The target was Protein Syd from Yersinia pestis bv. Antiqua.

Target sequence: MDLNISTALRSFTQRYIDLWQQQTGHLPASKELYGVPSPCIVETGEDQVFWQPQAFLPEATLTNIERALEIQLHPDIHDFYTQQYAGDMMADLGNHRFTLLQVWSEDDFIRLQENLIGHLVTQKRLKLSPTLFLATTSSEMTMASLCNVSGNVVLEQFGSDKRTLLASTLSHFLDALRPVLPE

Starting nanobody, numbered sequentially along the chain: EVQLVESGGGVVQPGGSLRLSCAASGFTLSDYTTYWYRQAAGIERELIASIKPDGKTDYVDSVKGRFTISRDNSENTMYLQMNSLRAEDTGLYYCAKRSKSYFYPVAYNTGFLDVWGQGTLVTVSS

Here is the predicted structure of the unmutated complex.
């Protein structure tokens, strides 16, 4: 277990929750997650849910991906996606705005694994070195990703092998993020 | 029934123009982010353009300045205006929509785009 990733993710998550409480007086809210079951839900409003992070199940791993694709995933991605159930969280890094992806539920964990498989299969067909997505942007063409070999966090664009360094490690990336409210 | 139907493909010379249409039925097109993908022979479908419910658009670099995605909400139809066509633009063009509550990147993985058209063929002959 890499305690740096667990500590950095929990620290960021607490800063995100604190920002919501400070600025709105309530826990994080999501209209998009309304009607989507999760242990994270504290309260269901008229058209949105209010949520907080919950402990991830101890037996859940990403080893099914490693077996299916005969690849070793960078250990940081396991720590990133199996620490907690939470909603996705908006954050800034310098001039970049990201939505940091998290697992919402057990059903969403299945979807995450299917998406990581599809992402890696397509990158192999395009002869790109493998990355593991961490966050989305406002552009459908770009994402922040963990390089599977180096452990660097990069900004990448679809169809390009050009990748821009965002941070040398995932824990540094998470520590540098500043939470923002969506809207 | 929920459907997307593409039309407007054809044969065109390099430098020419085509306008593709994607007619939606069974759902309101403007409630979802919708996409144009293309597939050249022997390769995977690639994302080329998107339009969000609020009308914000995005494009892959290879088509910026040449292609324009748009939507007519009264016709429940999305369009792709393709100008300055090149041989590498040849392929099957598909429209698709994002599934409900799906937030993972779609650029490399299309498995969670839940409605696809059957495609319309664009051939740019040199």
């Amino acid at each position: 277990m890499d305690l740096n990733i667990s500590t950095a993710l929990r620290s960021f998550t607490q800063r995100y929750i604190d920002l919501w409480q400070q600025q709105t007086g309530h826990l994080p809210a999501s209209k998009e997650l309304y009607g989507v079951p999760s242990p994270c839900i504290v309260e269901t409003g008229e058209d949105q849910v209010f949520w907080q992070p919950q402990a991830f199940l101890p037996e859940a791993t990403l080893t099914n991906i490693e077996r299916a694709l005969e690849i070793q995933l960078h250990p940081d991605i396991h720590d990133f996606y199996t620490q907690q159930y939470a909603g996705d969280m908006m954050a800034d890094l310098g001039n970049h705005r990201f939505t940091l992806l998290q697992v919402w539920s057990e059903d969403d964990f299945i979807r995450l694994q299917e998406n990581l498989i599809g992402h890696l299969v397509t990158q192999k067909r395009l002869k790109l070195s493998p990355t593991l997505f961490l966050a989305t942007t406002s552009s459908e063409m770009t994402m922040a990703s963990l390089c599977n070999v180096s452990g660097n966090v990069v900004l990448e664009q679809f169809g390009s092998d050009k990748r821009t360094l965002l941070a040398s490690t995932l824990s540094h990336f998470l520590d540098a993020l500043r939470p923002v409210l969506p809207e | 029934e929920v459907q997307l139907v593409e039309s407007g493909g054809g044969v065109v010379q390099p430098g020419g123009s085509l306008r593709l249409s994607c007619a939606a039925s069974g759902f309101t097109l403007s409630d979802y982010t919708t996409y144009w993908y293309r597939q050249a022979a022997g390769i995977e479908r690639e994302l080329i353009a998107s339009i969000k419910p609020d009308g914000k658009t995005d494009y892959v670099d290879s088509v910026k300045g040449r292609f324009t995605i748009s939507r007519d909400n009264s016709e429940n139809t999305m369009y792709l205006q393709m100008n300055s066509l090149r041989a590498e633009d040849t392929g099957l063009y598909y429209c698709a929509k994002r599934s409900k509550s799906y937030f993972y990147p779609v650029a490399y993985n299309t498995g969670f785009l839940d409605v696809w058209g059957q495609g319309t063929l664009v051939t740019v002959s040199s």

All structures and effects on binding were computed, and none was measured by experiment.

The first mutant combined two replacements in the binder, Asp58 to Val in CDR2 and Tyr108 to Gln in CDR3, and binding was predicted to deteriorate sharply from the starting design. Asp58 had hydrogen-bonded to the target's Ser139 and Glu140 backbone, while Tyr108 had nestled among target residues including His119, Thr122, Leu126, Leu128, Met143 and Phe158. The mutant could not be placed reliably. Valine lacks a hydrogen-bonding side chain and glutamine lacks a broad ring, so either could have been responsible.

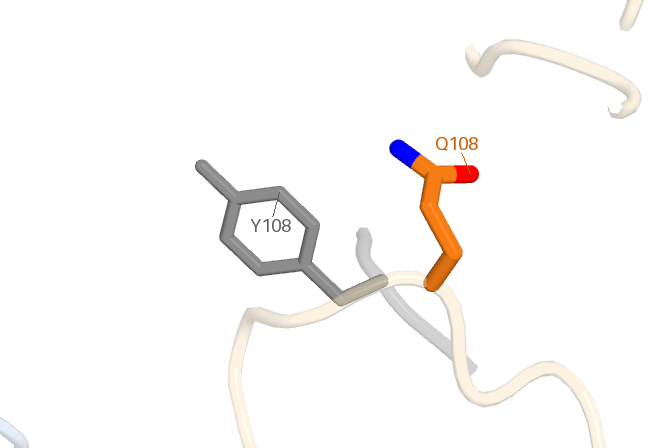
Tyr108 to Gln, with the old binder laid onto the new pose, the old side chain gray and the new one orange; target residues, blue in close-ups, are too distant to be drawn here. These views use one predicted model apiece and draw its polar contacts as dashes; the text follows the consensus of the predictions, so the two can differ.

For Ala107 to Tyr in CDR3, predicted affinity declined from the running best, still the starting design. Alanine had rested against target Phe158, and tyrosine reached target Met141 as well. However, hydrogen bonds from binder Tyr35 to target Glu140 and from binder Asp61 to target Gln157 disappeared, suggesting that making room for the ring disturbed other parts of the interface.

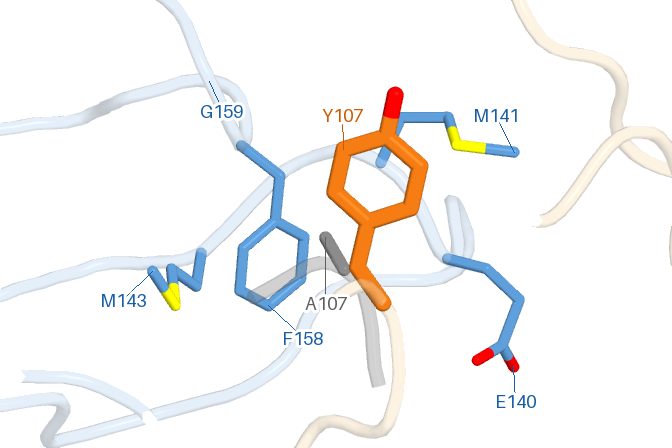
Ala107 to Tyr, with target Glu140, Met141, Met143, Phe158 and Gly159.

Our model estimated that Ser101 to Ile, also in CDR3, probably diminished binding. Serine had only grazed target Glu32 and Val36, whereas isoleucine settled against Val36, and the binder's neighbouring Tyr102 gained contacts. Meanwhile, framework residues Glu44, Val60 and Asp61 lost contacts with target Arg125, Met141 and Gln157, respectively, which may have outweighed the local gain.

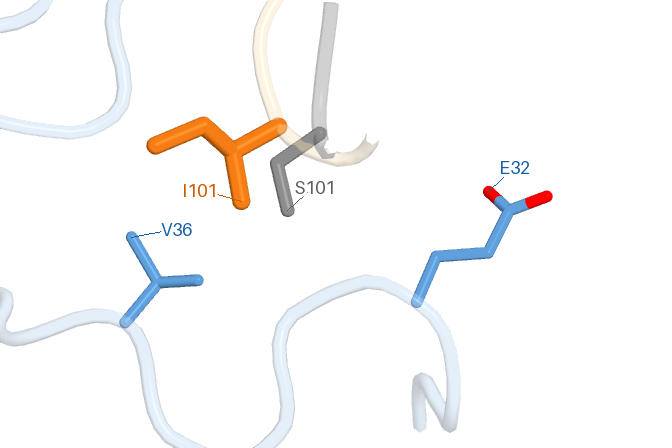
Ser101 to Ile, beside target Glu32 and Val36.

The predicted consequence of Tyr59 to Phe in CDR2 was preserved binding. Both rings merely brushed target Met141, so the hydroxyl appeared to contribute little. Elsewhere, binder Glu46 gained a salt bridge to target Arg125, while binder Asp58 lost some of its contacts. The replacement was not carried forward.

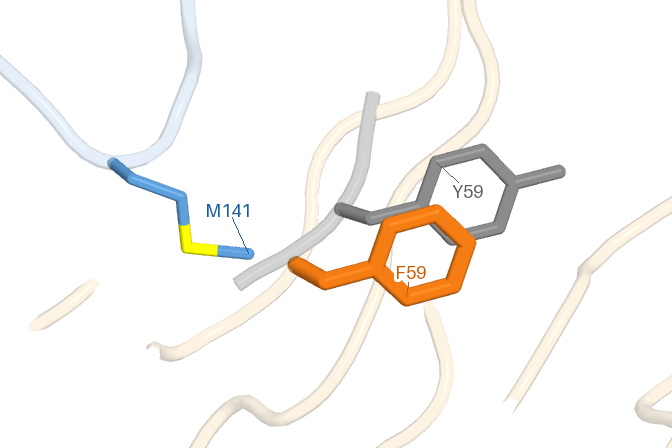
Tyr59 to Phe, near target Met141.

The binder's Tyr108 to Met mutant was expected to bind far less avidly than the running best. Tyrosine had spanned the largely hydrophobic patch around target Leu126, Leu128, Met143 and Phe158, and no dependable pose emerged with methionine. Because this replacement stood alone, it suggested that a flexible hydrophobic chain was a poor substitute for the flat ring.

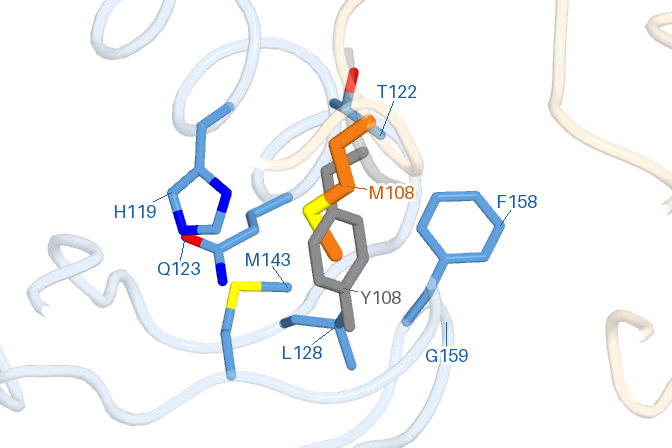
Tyr108 to Met, among target residues including His119, Thr122, Leu128, Met143 and Phe158.

After Tyr108 to His, modelled binding deteriorated relative to the running best, though less than with methionine. Histidine kept contact with target Thr122, Leu126 and Phe158 and added hydrogen bonds to the target backbone at Phe158 and Gly159. It no longer lay against target His119, Gln123, Leu128 or Met143. An aromatic ring seemed enough to hold the pose, but the smaller, more polar one covered less of the patch.

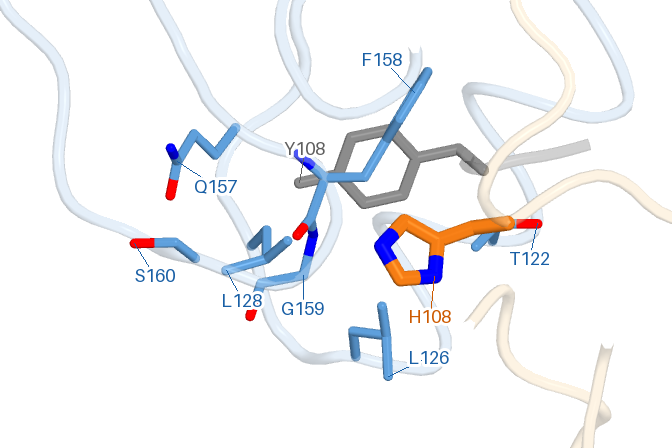
Tyr108 to His, with target residues including Thr122, Leu126, Phe158 and Gly159.

For the CDR2 pair Lys52 to Thr and Tyr59 to Met, computed affinity showed no real departure from the running best. Threonine gave up the lysine's hydrogen bond to the backbone of target Ser138, but binder Lys56 formed a bond to that residue, perhaps in compensation. Methionine, like tyrosine before it, only skimmed target Met141. Neither replacement was kept.

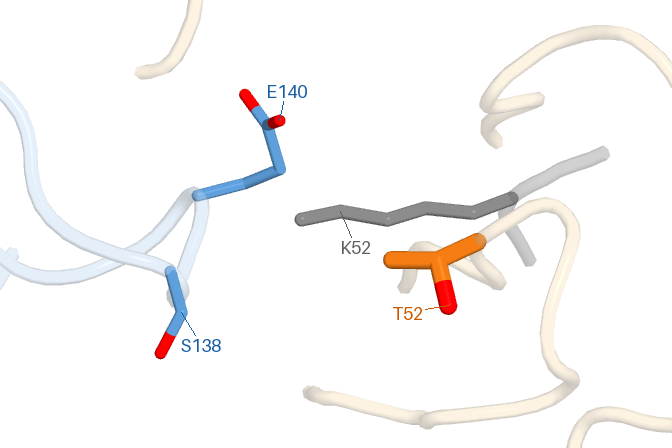
Lys52 to Thr, near target Ser138 and Glu140.

Our model estimated that Arg98 to Asn together with Ala107 to Ile, both in CDR3, greatly diminished binding. Arg98 had formed a salt bridge with target Glu140, and Ala107 had sat against target Phe158. The mutant's position on the target was uncertain. Loss of the positive charge and crowding by a branched side chain were both plausible causes, and they could not be separated.

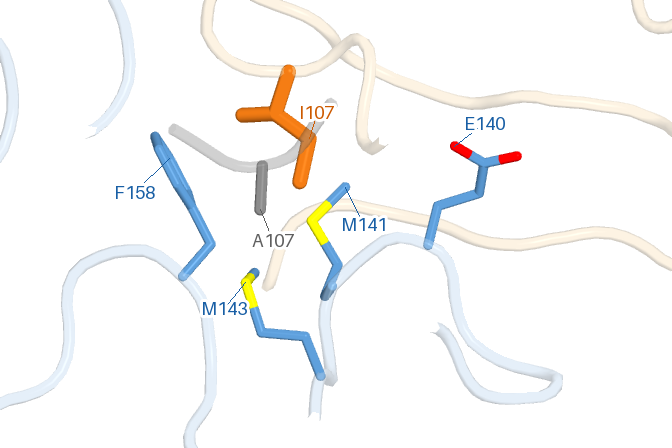
Ala107 to Ile, with target Glu140, Met141, Met143 and Phe158.

The computed consequence of Tyr104 to His in CDR3 was severely weakened binding. Tyrosine had lodged among target Leu101, Arg111, Leu112, Asn115 and Phe133 while hydrogen-bonding to target Asp108. Histidine gave no trustworthy pose, possibly because it was too small and polar to fill this pocket and reach the aspartate.

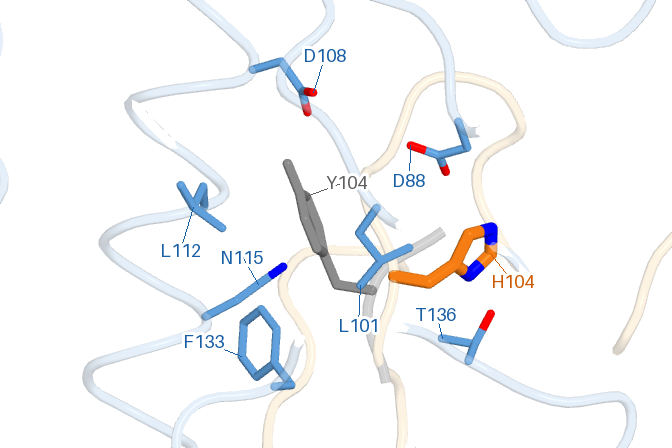
Tyr104 to His, among target residues including Leu101, Asp108, Leu112 and Phe133.

The mutant carrying Asp58 to Asn and Tyr104 to Leu was predicted to bind much less avidly than the running best. It too could not be positioned with confidence. Asparagine removed the binder's charge beside target Ser139, while leucine offered neither a ring nor a hydroxyl for target Asp108. The result fitted a need for tyrosine at binder position 104, although the CDR2 replacement may have contributed.

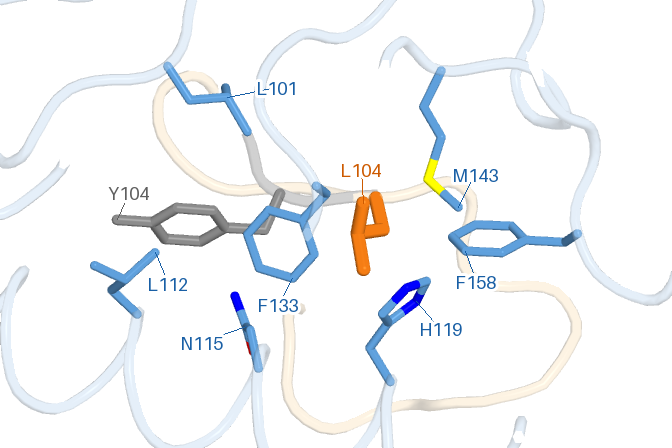
Tyr104 to Leu, with target residues including Leu101, Leu112, Asn115 and Phe133.

Binding after Pro105 to Gln in CDR3 was predicted to deteriorate steeply. Proline had fitted against target Leu101, Phe133, Thr136 and Met143, and no reliable arrangement was found with glutamine. A polar amide probably suited that mostly nonpolar surface poorly, and the loop may also have missed the rigidity of proline.

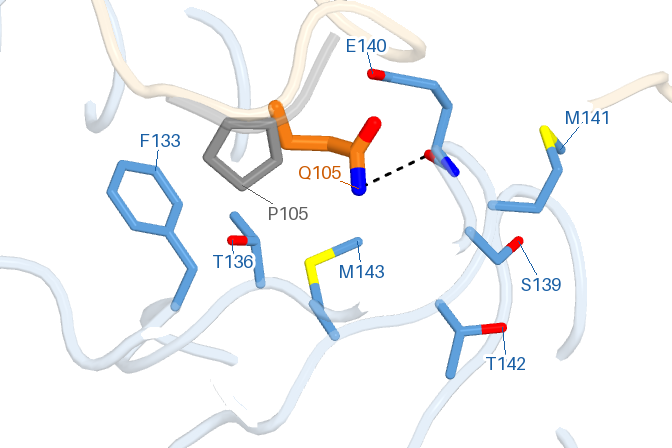
Pro105 to Gln, with target residues including Phe133, Thr136 and Met143.

For Ser101 to Asn in CDR3, predicted affinity improved over the running best. Asparagine made firmer contact with target Val36 than serine had, and binder Tyr102 came to rest against target Arg111. Isoleucine had made these contacts too, so the difference may have been that asparagine cost no framework contacts. This mutant replaced the starting design as the running best.

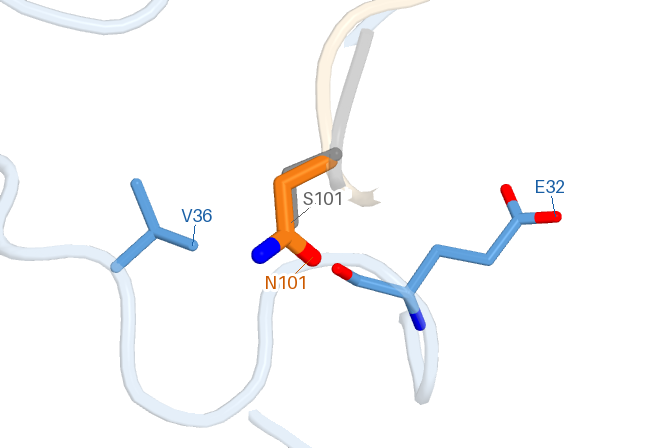
Ser101 to Asn, beside target Glu32 and Val36.

Our model estimated that adding Phe103 to Arg and Phe112 to Gly, both in CDR3, boosted binding. Phe103 had leaned on target Glu32, whereas arginine formed salt bridges with target Asp88 and Asp108 and a hydrogen bond to the backbone of target Gln102. Glycine surrendered the contacts Phe112 had made with target Arg111 and Asn115. Matching a positive charge to an acidic patch was an attractive explanation, but neither replacement was tested alone. Both were carried forward alongside Asn101.

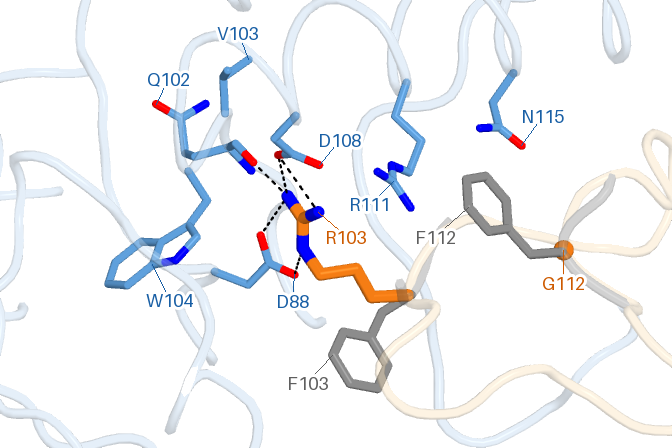
Phe103 to Arg and Phe112 to Gly, with target residues including Asp88, Gln102, Asp108, Arg111 and Asn115.

The modelled consequence of Ser99 to Glu, made in CDR3 of that running best, was strengthened binding. Serine had made no lasting contact with the target, but glutamate formed a salt bridge with target Arg111, and binder Tyr102 regained its contact with the same arginine. The added reach and negative charge apparently outweighed small losses elsewhere, and Glu99 joined the running best.

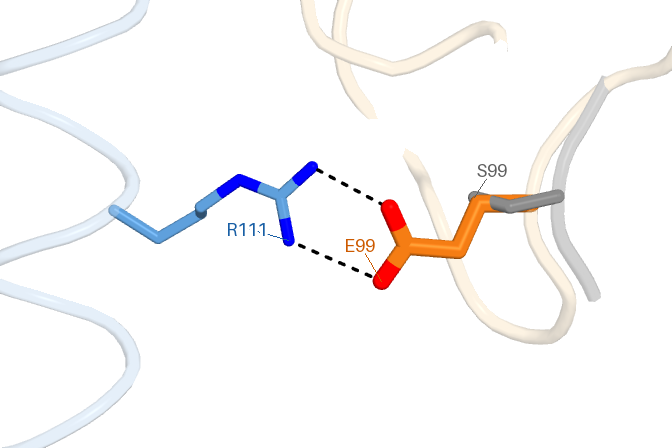
Ser99 to Glu, beside target Arg111.

The mutant combining Glu99 to Asp and Asn101 to Tyr was expected to bind less avidly than the running best. Aspartate, one methylene shorter, lost the salt bridge to target Arg111. Asn101 had by now acquired a hydrogen bond to the backbone of target Glu32; tyrosine bonded to the backbone of target Tyr34 instead and stayed against target Val36. The missing salt bridge was a plausible cause, though the bulkier ring could have contributed. Neither replacement was kept.

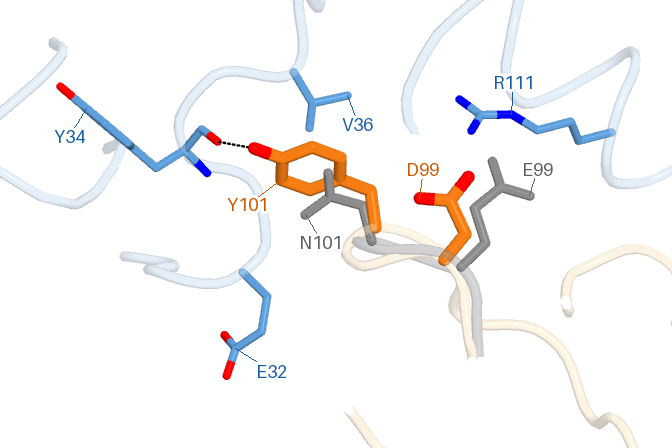
Asn101 to Tyr and Glu99 to Asp, with target Glu32, Tyr34, Val36 and Arg111.

The best design overall carried Ser99 to Glu, Ser101 to Asn, Phe103 to Arg and Phe112 to Gly. Its interface was modelled with confidence, and it was predicted to bind far better than the starting design.

Its sequence: EVQLVESGGGVVQPGGSLRLSCAASGFTLSDYTTYWYRQAAGIERELIASIKPDGKTDYVDSVKGRFTISRDNSENTMYLQMNSLRAEDTGLYYCAKREKNYRYPVAYNTGGLDVWGQGTLVTVSS

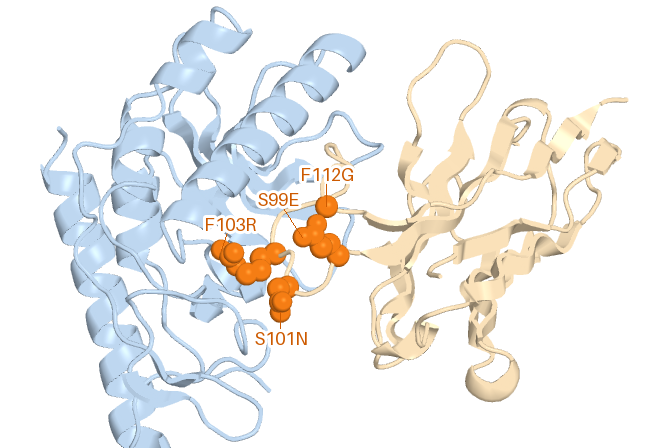
The whole final complex, with the target pale blue, the binder pale orange and the side chains that differ from the start as orange spheres.

Against Syd, the predictions favored a binder whose CDR3 covered the target's hydrophobic surface with rings: Tyr104 in the pocket by target Leu112 and Phe133, Pro105 against target Phe133 and Met143, and Tyr108 across the patch around target Leu126 and Phe158. Between them, a small alanine was preferred at binder position 107.

Around this core, they favored polar side chains of matching charge and sufficient length: Glu99 facing target Arg111, a compact Asn101 beside target Val36, and Arg103, introduced together with Gly112, facing target Asp88 and Asp108. The best design also kept binder Tyr35, Asp58 and Arg98 around target Ser139 and Glu140, while binder positions 52 and 59 tolerated the replacements tried. The predictions argued against replacing the core rings, enlarging binder position 107, or gaining a local contact at the expense of established ones elsewhere.